# Mutating a minibinder against a YbaB/EbfC family protein

The target is a YbaB/EbfC DNA-binding family protein from Microbacterium.

Target sequence: MDDAAQMLLAIAGQLERAQELSNVAEELSGELAALTGMGRSDEDGATVTVDHQGIVIDVAFSDAIRDADGPTVSEWVMSATTRAIEDLQNQAEPIRAAILQPHLPAPAVDFSARIDELFERVQRLDAETSAATPVKDEFEGGPR

Starting binder: PTEEAAEFVAEVVLEFLENPGDPDEIKEEIKRRFRKYLKKHGFSEKEIDELVEILADLAMKIIKNFRKLRKLLSFL

All structures and outcomes here are predicted rather than measured, and real binding may differ.

## 1. V9Q/I62H

In the starting design, our first template, binder V9 in helix 1 rests on target I11, Q14 and L15, and binder I62 in helix 3 on target A18, Q19 and S22. The mutant is far less likely to bind, by the model. No reliable complex emerges, perhaps because both sites trade hydrophobic side chains for polar ones that are costly to bury.

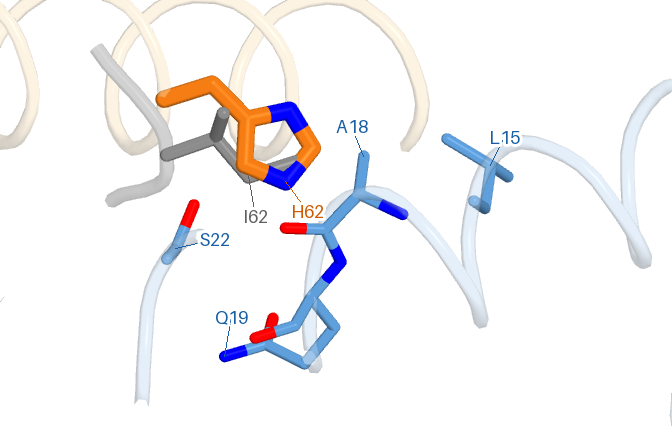
I62H with the old side chain in gray, the new in orange, and target L15, A18, Q19 and S22 in blue. Each close-up shows one of several predicted models, with close polar atoms joined by dashes; only those that persist from model to model count as bonds in the text.

## 2. K61M/N65Q

On binder helix 3, K61 grazes target Q19 and S22, while N65 hydrogen-bonds to target S22 and E26. The pair is predicted to diminish binding sharply. The binder cannot be placed with confidence. Glutamine's extra carbon might misplace the amide, but K61M could equally be responsible.

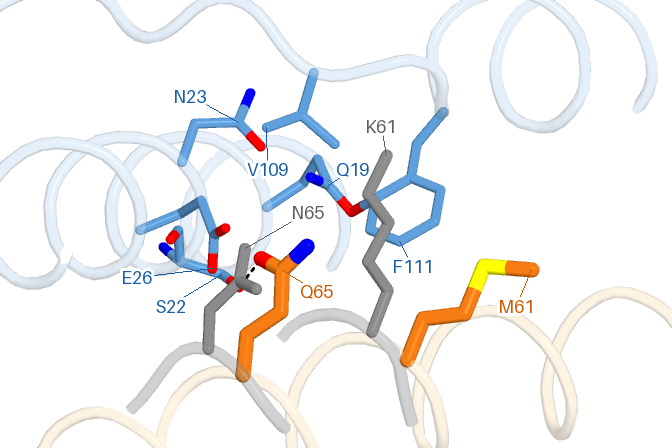
N65Q and K61M beside target Q19, S22, N23 and E26.

## 3. T2A/L14A/L58K

Binder T2 brushes target A10, binder L14 has no lasting contact, and binder L58 just reaches target L15, Q19 and L118. By the model, this mutant is more likely to bind, and it becomes the template. The binder resettles, with K58 lying against target L15 and hydrogen-bonding to Q19. Lysine plausibly suits this mixed site, offering a hydrocarbon stem and a polar tip, though the two helix 1 alanines may contribute without adding contacts.

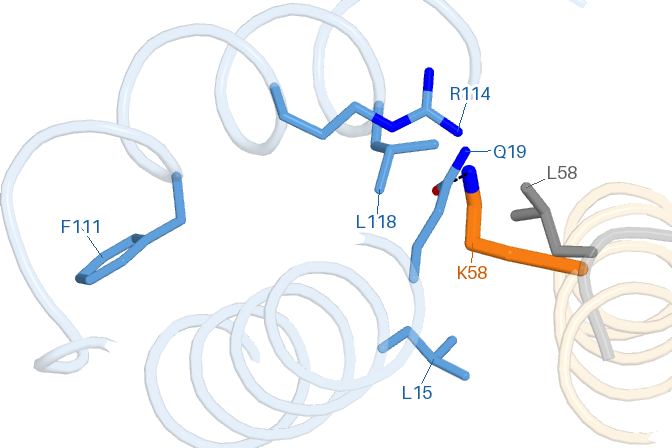
L58K among target L15, Q19, F111, R114 and L118.

## 4. E47R/K68H

In binder helix 3, E47 has no steady partner, whereas K68 forms a salt bridge with target E26 and leans on S29. These mutations are predicted to diminish binding. H68 only skims target S29, R47 stays unengaged, and binder N65 loses its packing on target S22. A shorter, mostly neutral histidine probably cannot replace the charge pair.

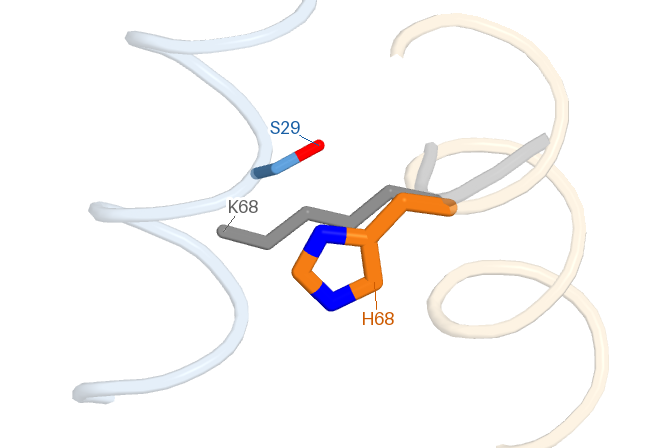
K68H near target S29, with the old binder laid onto the new pose.

## 5. E53W/F66Y

Binder E53 makes no regular contact, while binder F66 sits against target L21, S22 and A25. The model finds this mutant much less likely to bind. W53 merely brushes target P143, Y66 holds no steady contact, and binder N65 lets go of target S22. The added hydroxyl may be unwelcome on this largely nonpolar patch, although its effect is not isolated.

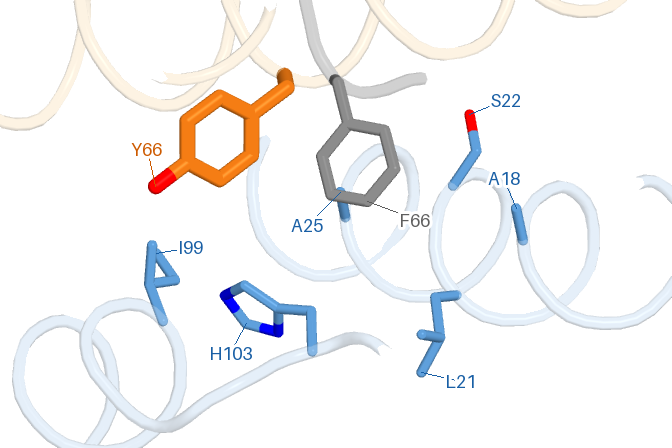
F66Y with target A18, L21, S22 and A25.

## 6. A10I/K71I

Neither binder A10 in helix 1 nor K71 in helix 3 touches the target consistently. Predicted binding is essentially unchanged, and the template stays. I10 reaches target R114 and I71 finds no partner, so an extra contact need not bring a net gain.

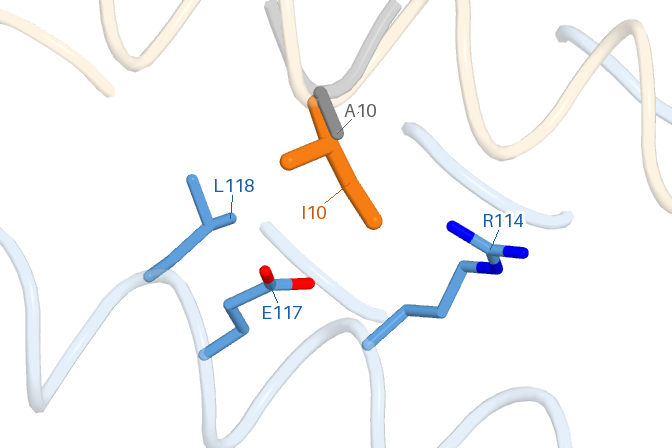
A10I near target R114, E117 and L118, with the old binder laid onto the new pose.

## 7. H41W/L72S/L76W

Binder H41 in helix 2 touches target M7. Near the binder's C-terminus, L72 covers target S29, L32 and A33, and L76 meets target L32, L88 and A92. The combination is predicted to diminish binding greatly. W41 spreads over target D3, A4 and M7, S72 hydrogen-bonds to target S29 but leaves A33, and W76 lies on target L88, Q89 and R96. Losing two well-fitting leucines may outweigh these new contacts.

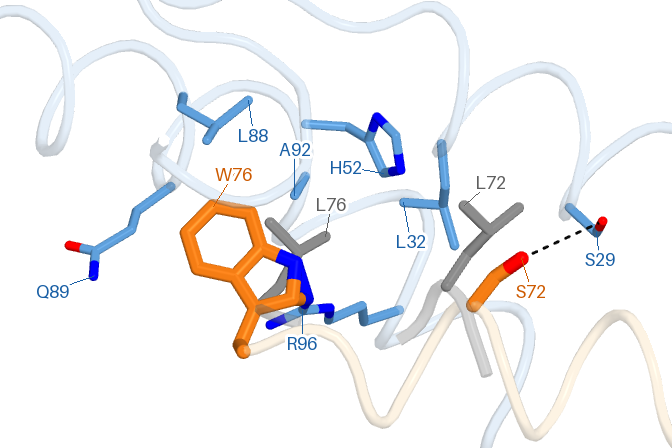
L76W and L72S with target S29, L32, L88, Q89, A92 and R96.

## 8. A10M/L76Q

Binder A10 has no steady partner, and the terminal L76 lies on target L32, L88 and A92. This mutant is far less likely to bind, by the model, and yields no trustworthy pose. Since position 10 tolerates isoleucine, I suspect the polar glutamine at a hydrophobic site, though methionine is not cleared.

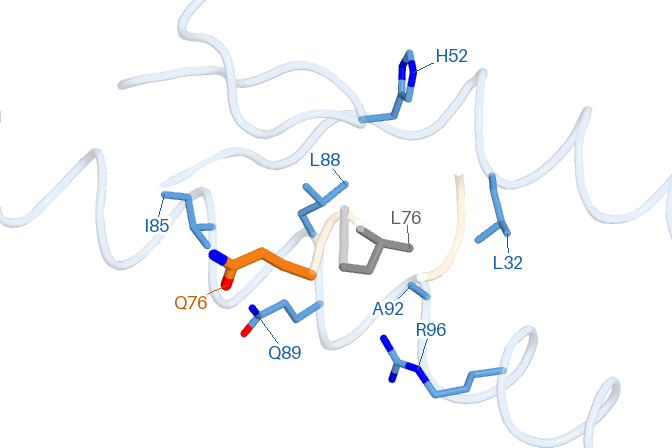
L76Q laid onto the earlier design's pose, near target L32, L88 and A92.

## 9. E53Q/I62W/K71E

Of these three binder helix 3 residues, only I62 engages the target, at A18, Q19 and S22. The mutations are predicted to diminish binding severely. W62 keeps target A18 and S22 and hydrogen-bonds to the A18 backbone, but loses Q19 as the binder moves. Q53 and E71 remain unengaged. The indole may be too bulky between these helices.

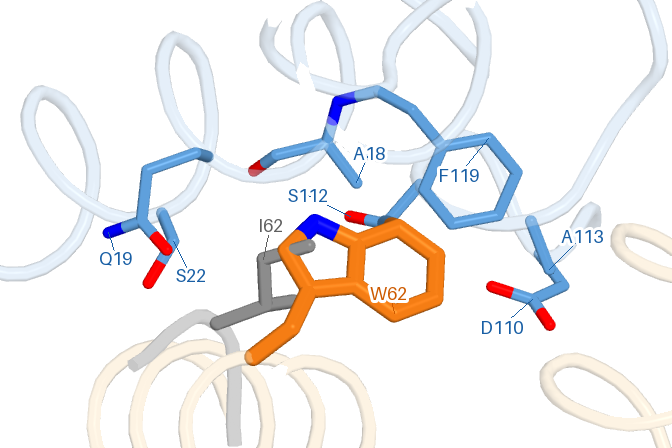
I62W beside target A18, Q19 and S22.

## 10. L55F/M60F

In binder helix 3, L55 contacts target I11 and L15, while M60 has no stable contact. The pair is predicted to boost binding and is carried forward. F55 extends to target L8 as well. In the adjusted pose, binder A5 gains target M7 and binder F66 gains target I115, although binder N65 loses a hydrogen bond to target S22. The ring at 55 probably covers the hydrophobic stripe better, while F60, still without a partner, could act indirectly.

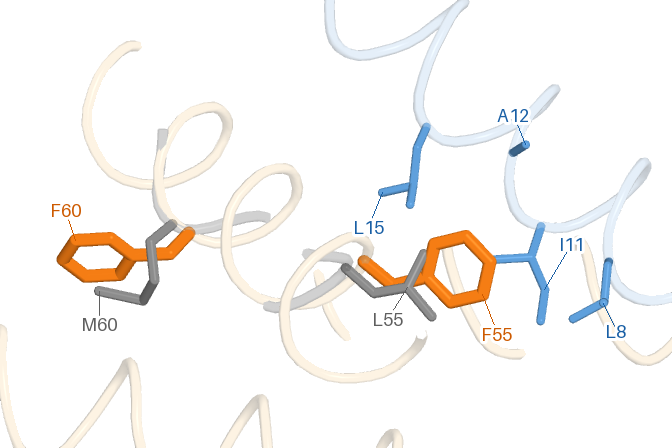
L55F and M60F with target L8, I11, A12 and L15, the old binder laid onto the new pose.

## 11. L51I/I62F

Binder L51 touches target L8, and binder I62 now spans target L15, A18, Q19 and S22. The mutant is less likely to bind, by the model. I51 keeps its contact, but F62 settles on target A18, L21 and S22, and binder F66 loses the latter two. The new ring seems to compete with its neighbor one turn along.

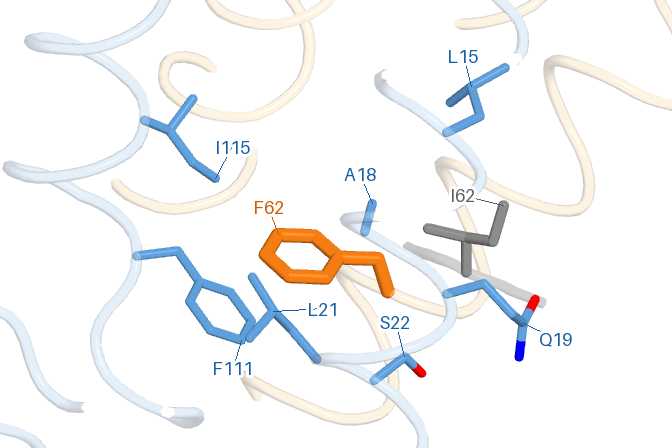
I62F among target L15, A18, Q19, L21 and S22.

## 12. P1S/F43I

Binder P1 has no steady contact, and F43, in the loop after helix 2, lies on target A4, M7 and L8. By the model, binding becomes more likely, making this the new template. S1 stays unengaged and I43 retains target M7 and L8. Binder Y37 and F55 gain target I11 and A12 respectively, and binder K58 hydrogen-bonds to target Q19, though binder A5 and L76 lose some packing. A smaller loop residue may let the neighboring helices seat better.

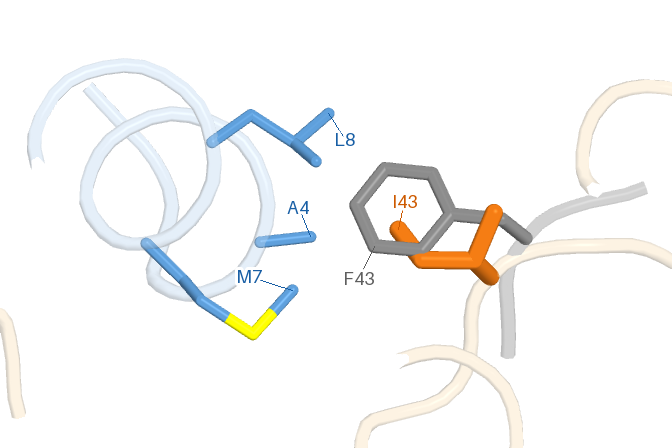
F43I beside target A4, M7 and L8.

## 13. A10T/F66N

Binder A10 now touches target F111, and binder F66 bridges target L21, S22, A25, I115 and F119. The mutations are predicted to diminish binding steeply. T10 hydrogen-bonds to target Q14 and meets L104, but N66 only grazes target A25. A small amide probably cannot fill the space the ring leaves.

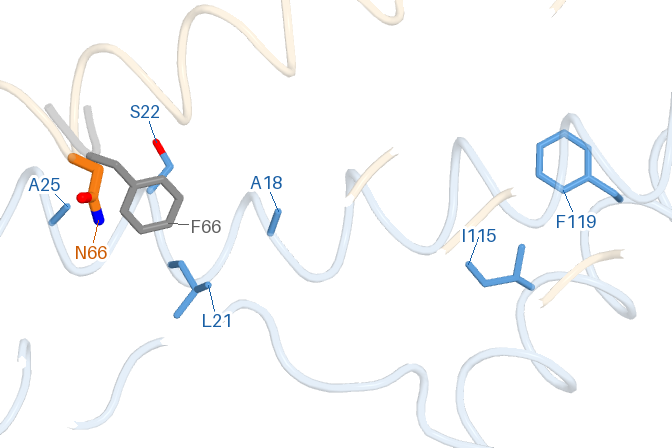
F66N with target L21, S22, A25, I115 and F119.

## 14. L69F/L72M/L73W

Binder L69 contacts target A25, L28, I99 and F119, while binder L72 and L73 together cover target S29, L32, A33 and I99. The model rates this mutant much less likely to bind. The replacements keep most of these partners, but the pose changes: binder I62 and N65 leave target S22, and binder K58 loses its bond to target Q19. Extra bulk here may lever the middle of helix 3 away.

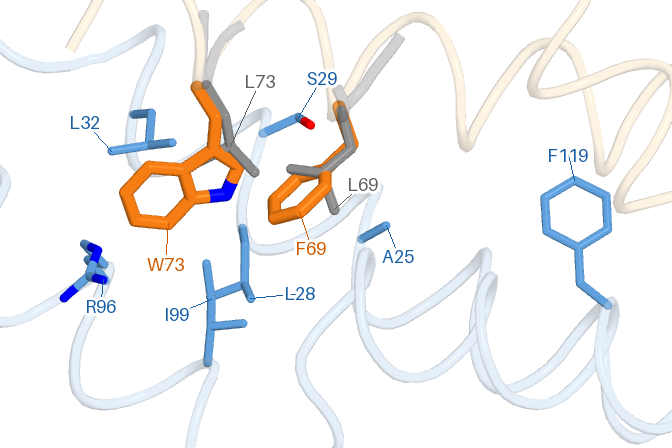
L69F and L73W among target A25, L28, L32, R96 and I99.

## 15. A6S/L76V

Binder A6 meets target Q14 through packing and a backbone hydrogen bond, and binder L76 rests on target L88 and A92. The mutant is about as likely to bind as the template, by the model, and is not kept. Both new residues preserve those contacts, and V76 adds a backbone hydrogen bond to target R96. Staying small at 6 and aliphatic at 76 appears sufficient.

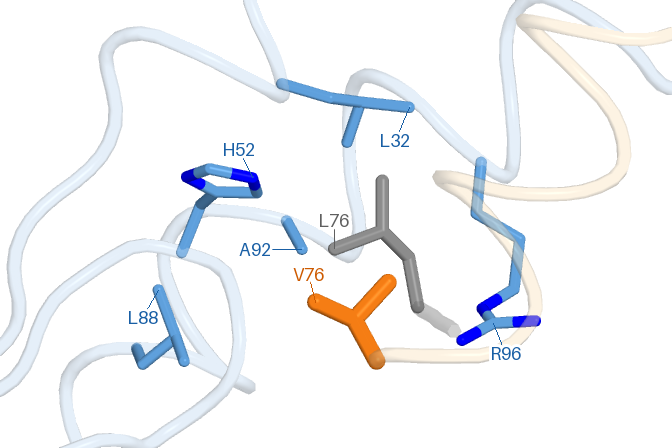
L76V near target L88, A92 and R96.

## 16. L72T/F75M

Binder L72 lies across target S29, L32 and A33, and binder F75 against target H52 and Q53. This pair is predicted to diminish binding. T72 gives up target S29 and M75 gives up target H52. Reduced coverage likely outweighs the contacts that binder N65 and L76 gain.

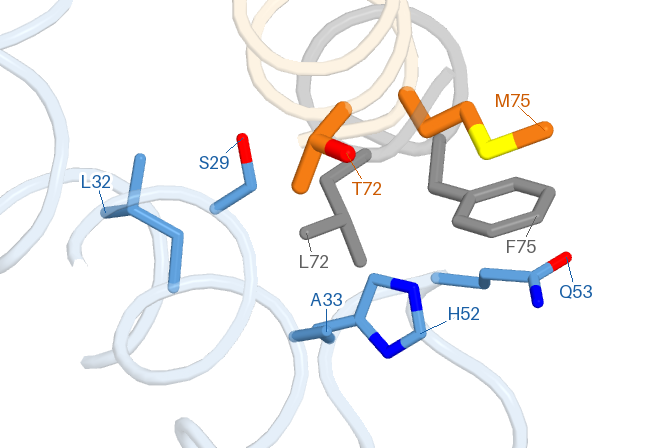
L72T and F75M with target S29, L32, A33, H52 and Q53.

## 17. E18K/H41Y/F66A

Binder E18 forms a salt bridge with target R121, binder H41 touches target M7, and binder F66 sits among target L21, S22, A25, I115 and F119. By the model, the mutant is far less likely to bind. Y41 keeps target M7, but K18 and A66 both disengage. Reversing the charge and removing the ring are each plausible causes.

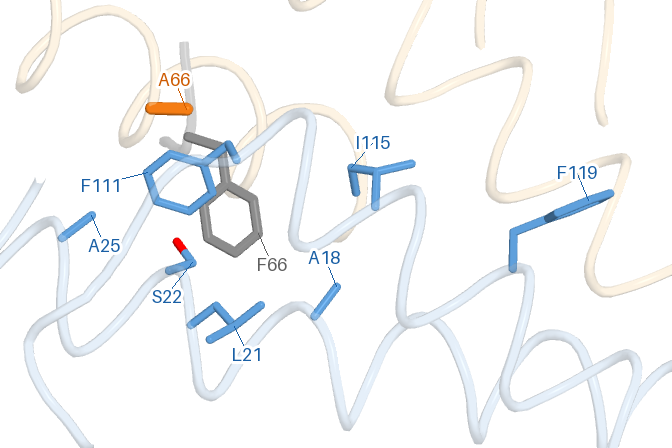
F66A with target L21, S22, A25, I115 and F119.

## What the target wants

The best design is mutant 12, which carries P1S/T2A/L14A/F43I/L55F/L58K/M60F and is far more likely to bind than the start, by the model.

Final binder: SAEEAAEFVAEVVAEFLENPGDPDEIKEEIKRRFRKYLKKHGISEKEIDELVEIFADKAFKIIKNFRKLRKLLSFL

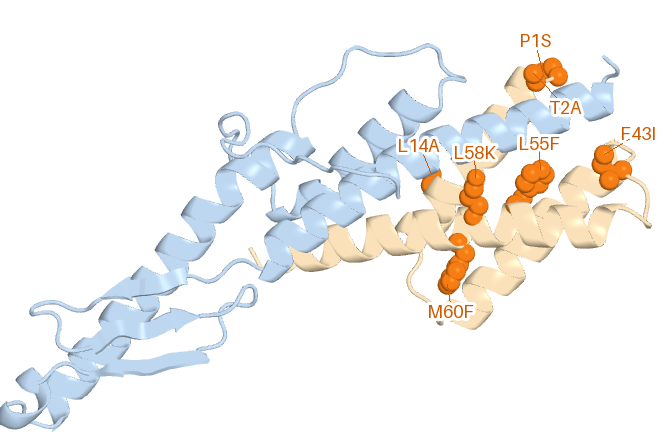
The final complex, with the target pale blue, the binder pale orange, and side chains that differ from the start as orange spheres.

The predictions favor a mostly hydrophobic binder helix 3 laid along the target's long N-terminal helix. Because mutations always come in groups, the preferences at single positions are inferences.

At one end, binder V9, Y37, I43, L51 and an aromatic F55 cover the stripe of target M7, L8, I11 and L15. In the middle, the model favors a compact I62 and phenylalanine at binder position 66, where mutants bearing tyrosine, asparagine or alanine all fare much worse. At the far end, it favors binder leucines at 69, 72 and 73 around target L28, L32 and I99, a ring at 75, and leucine or valine at 76.

Polar side chains seem most useful where they have partners, as binder K58 has in target Q19 and binder E18 in target R121, and binder N65 and K68 also look worth keeping. The predictions argue against polar replacements at the binder's hydrophobic anchors, and against aromatic bulk at 62, or at 69 and 73 together, where local contacts appear to come at the expense of packing elsewhere.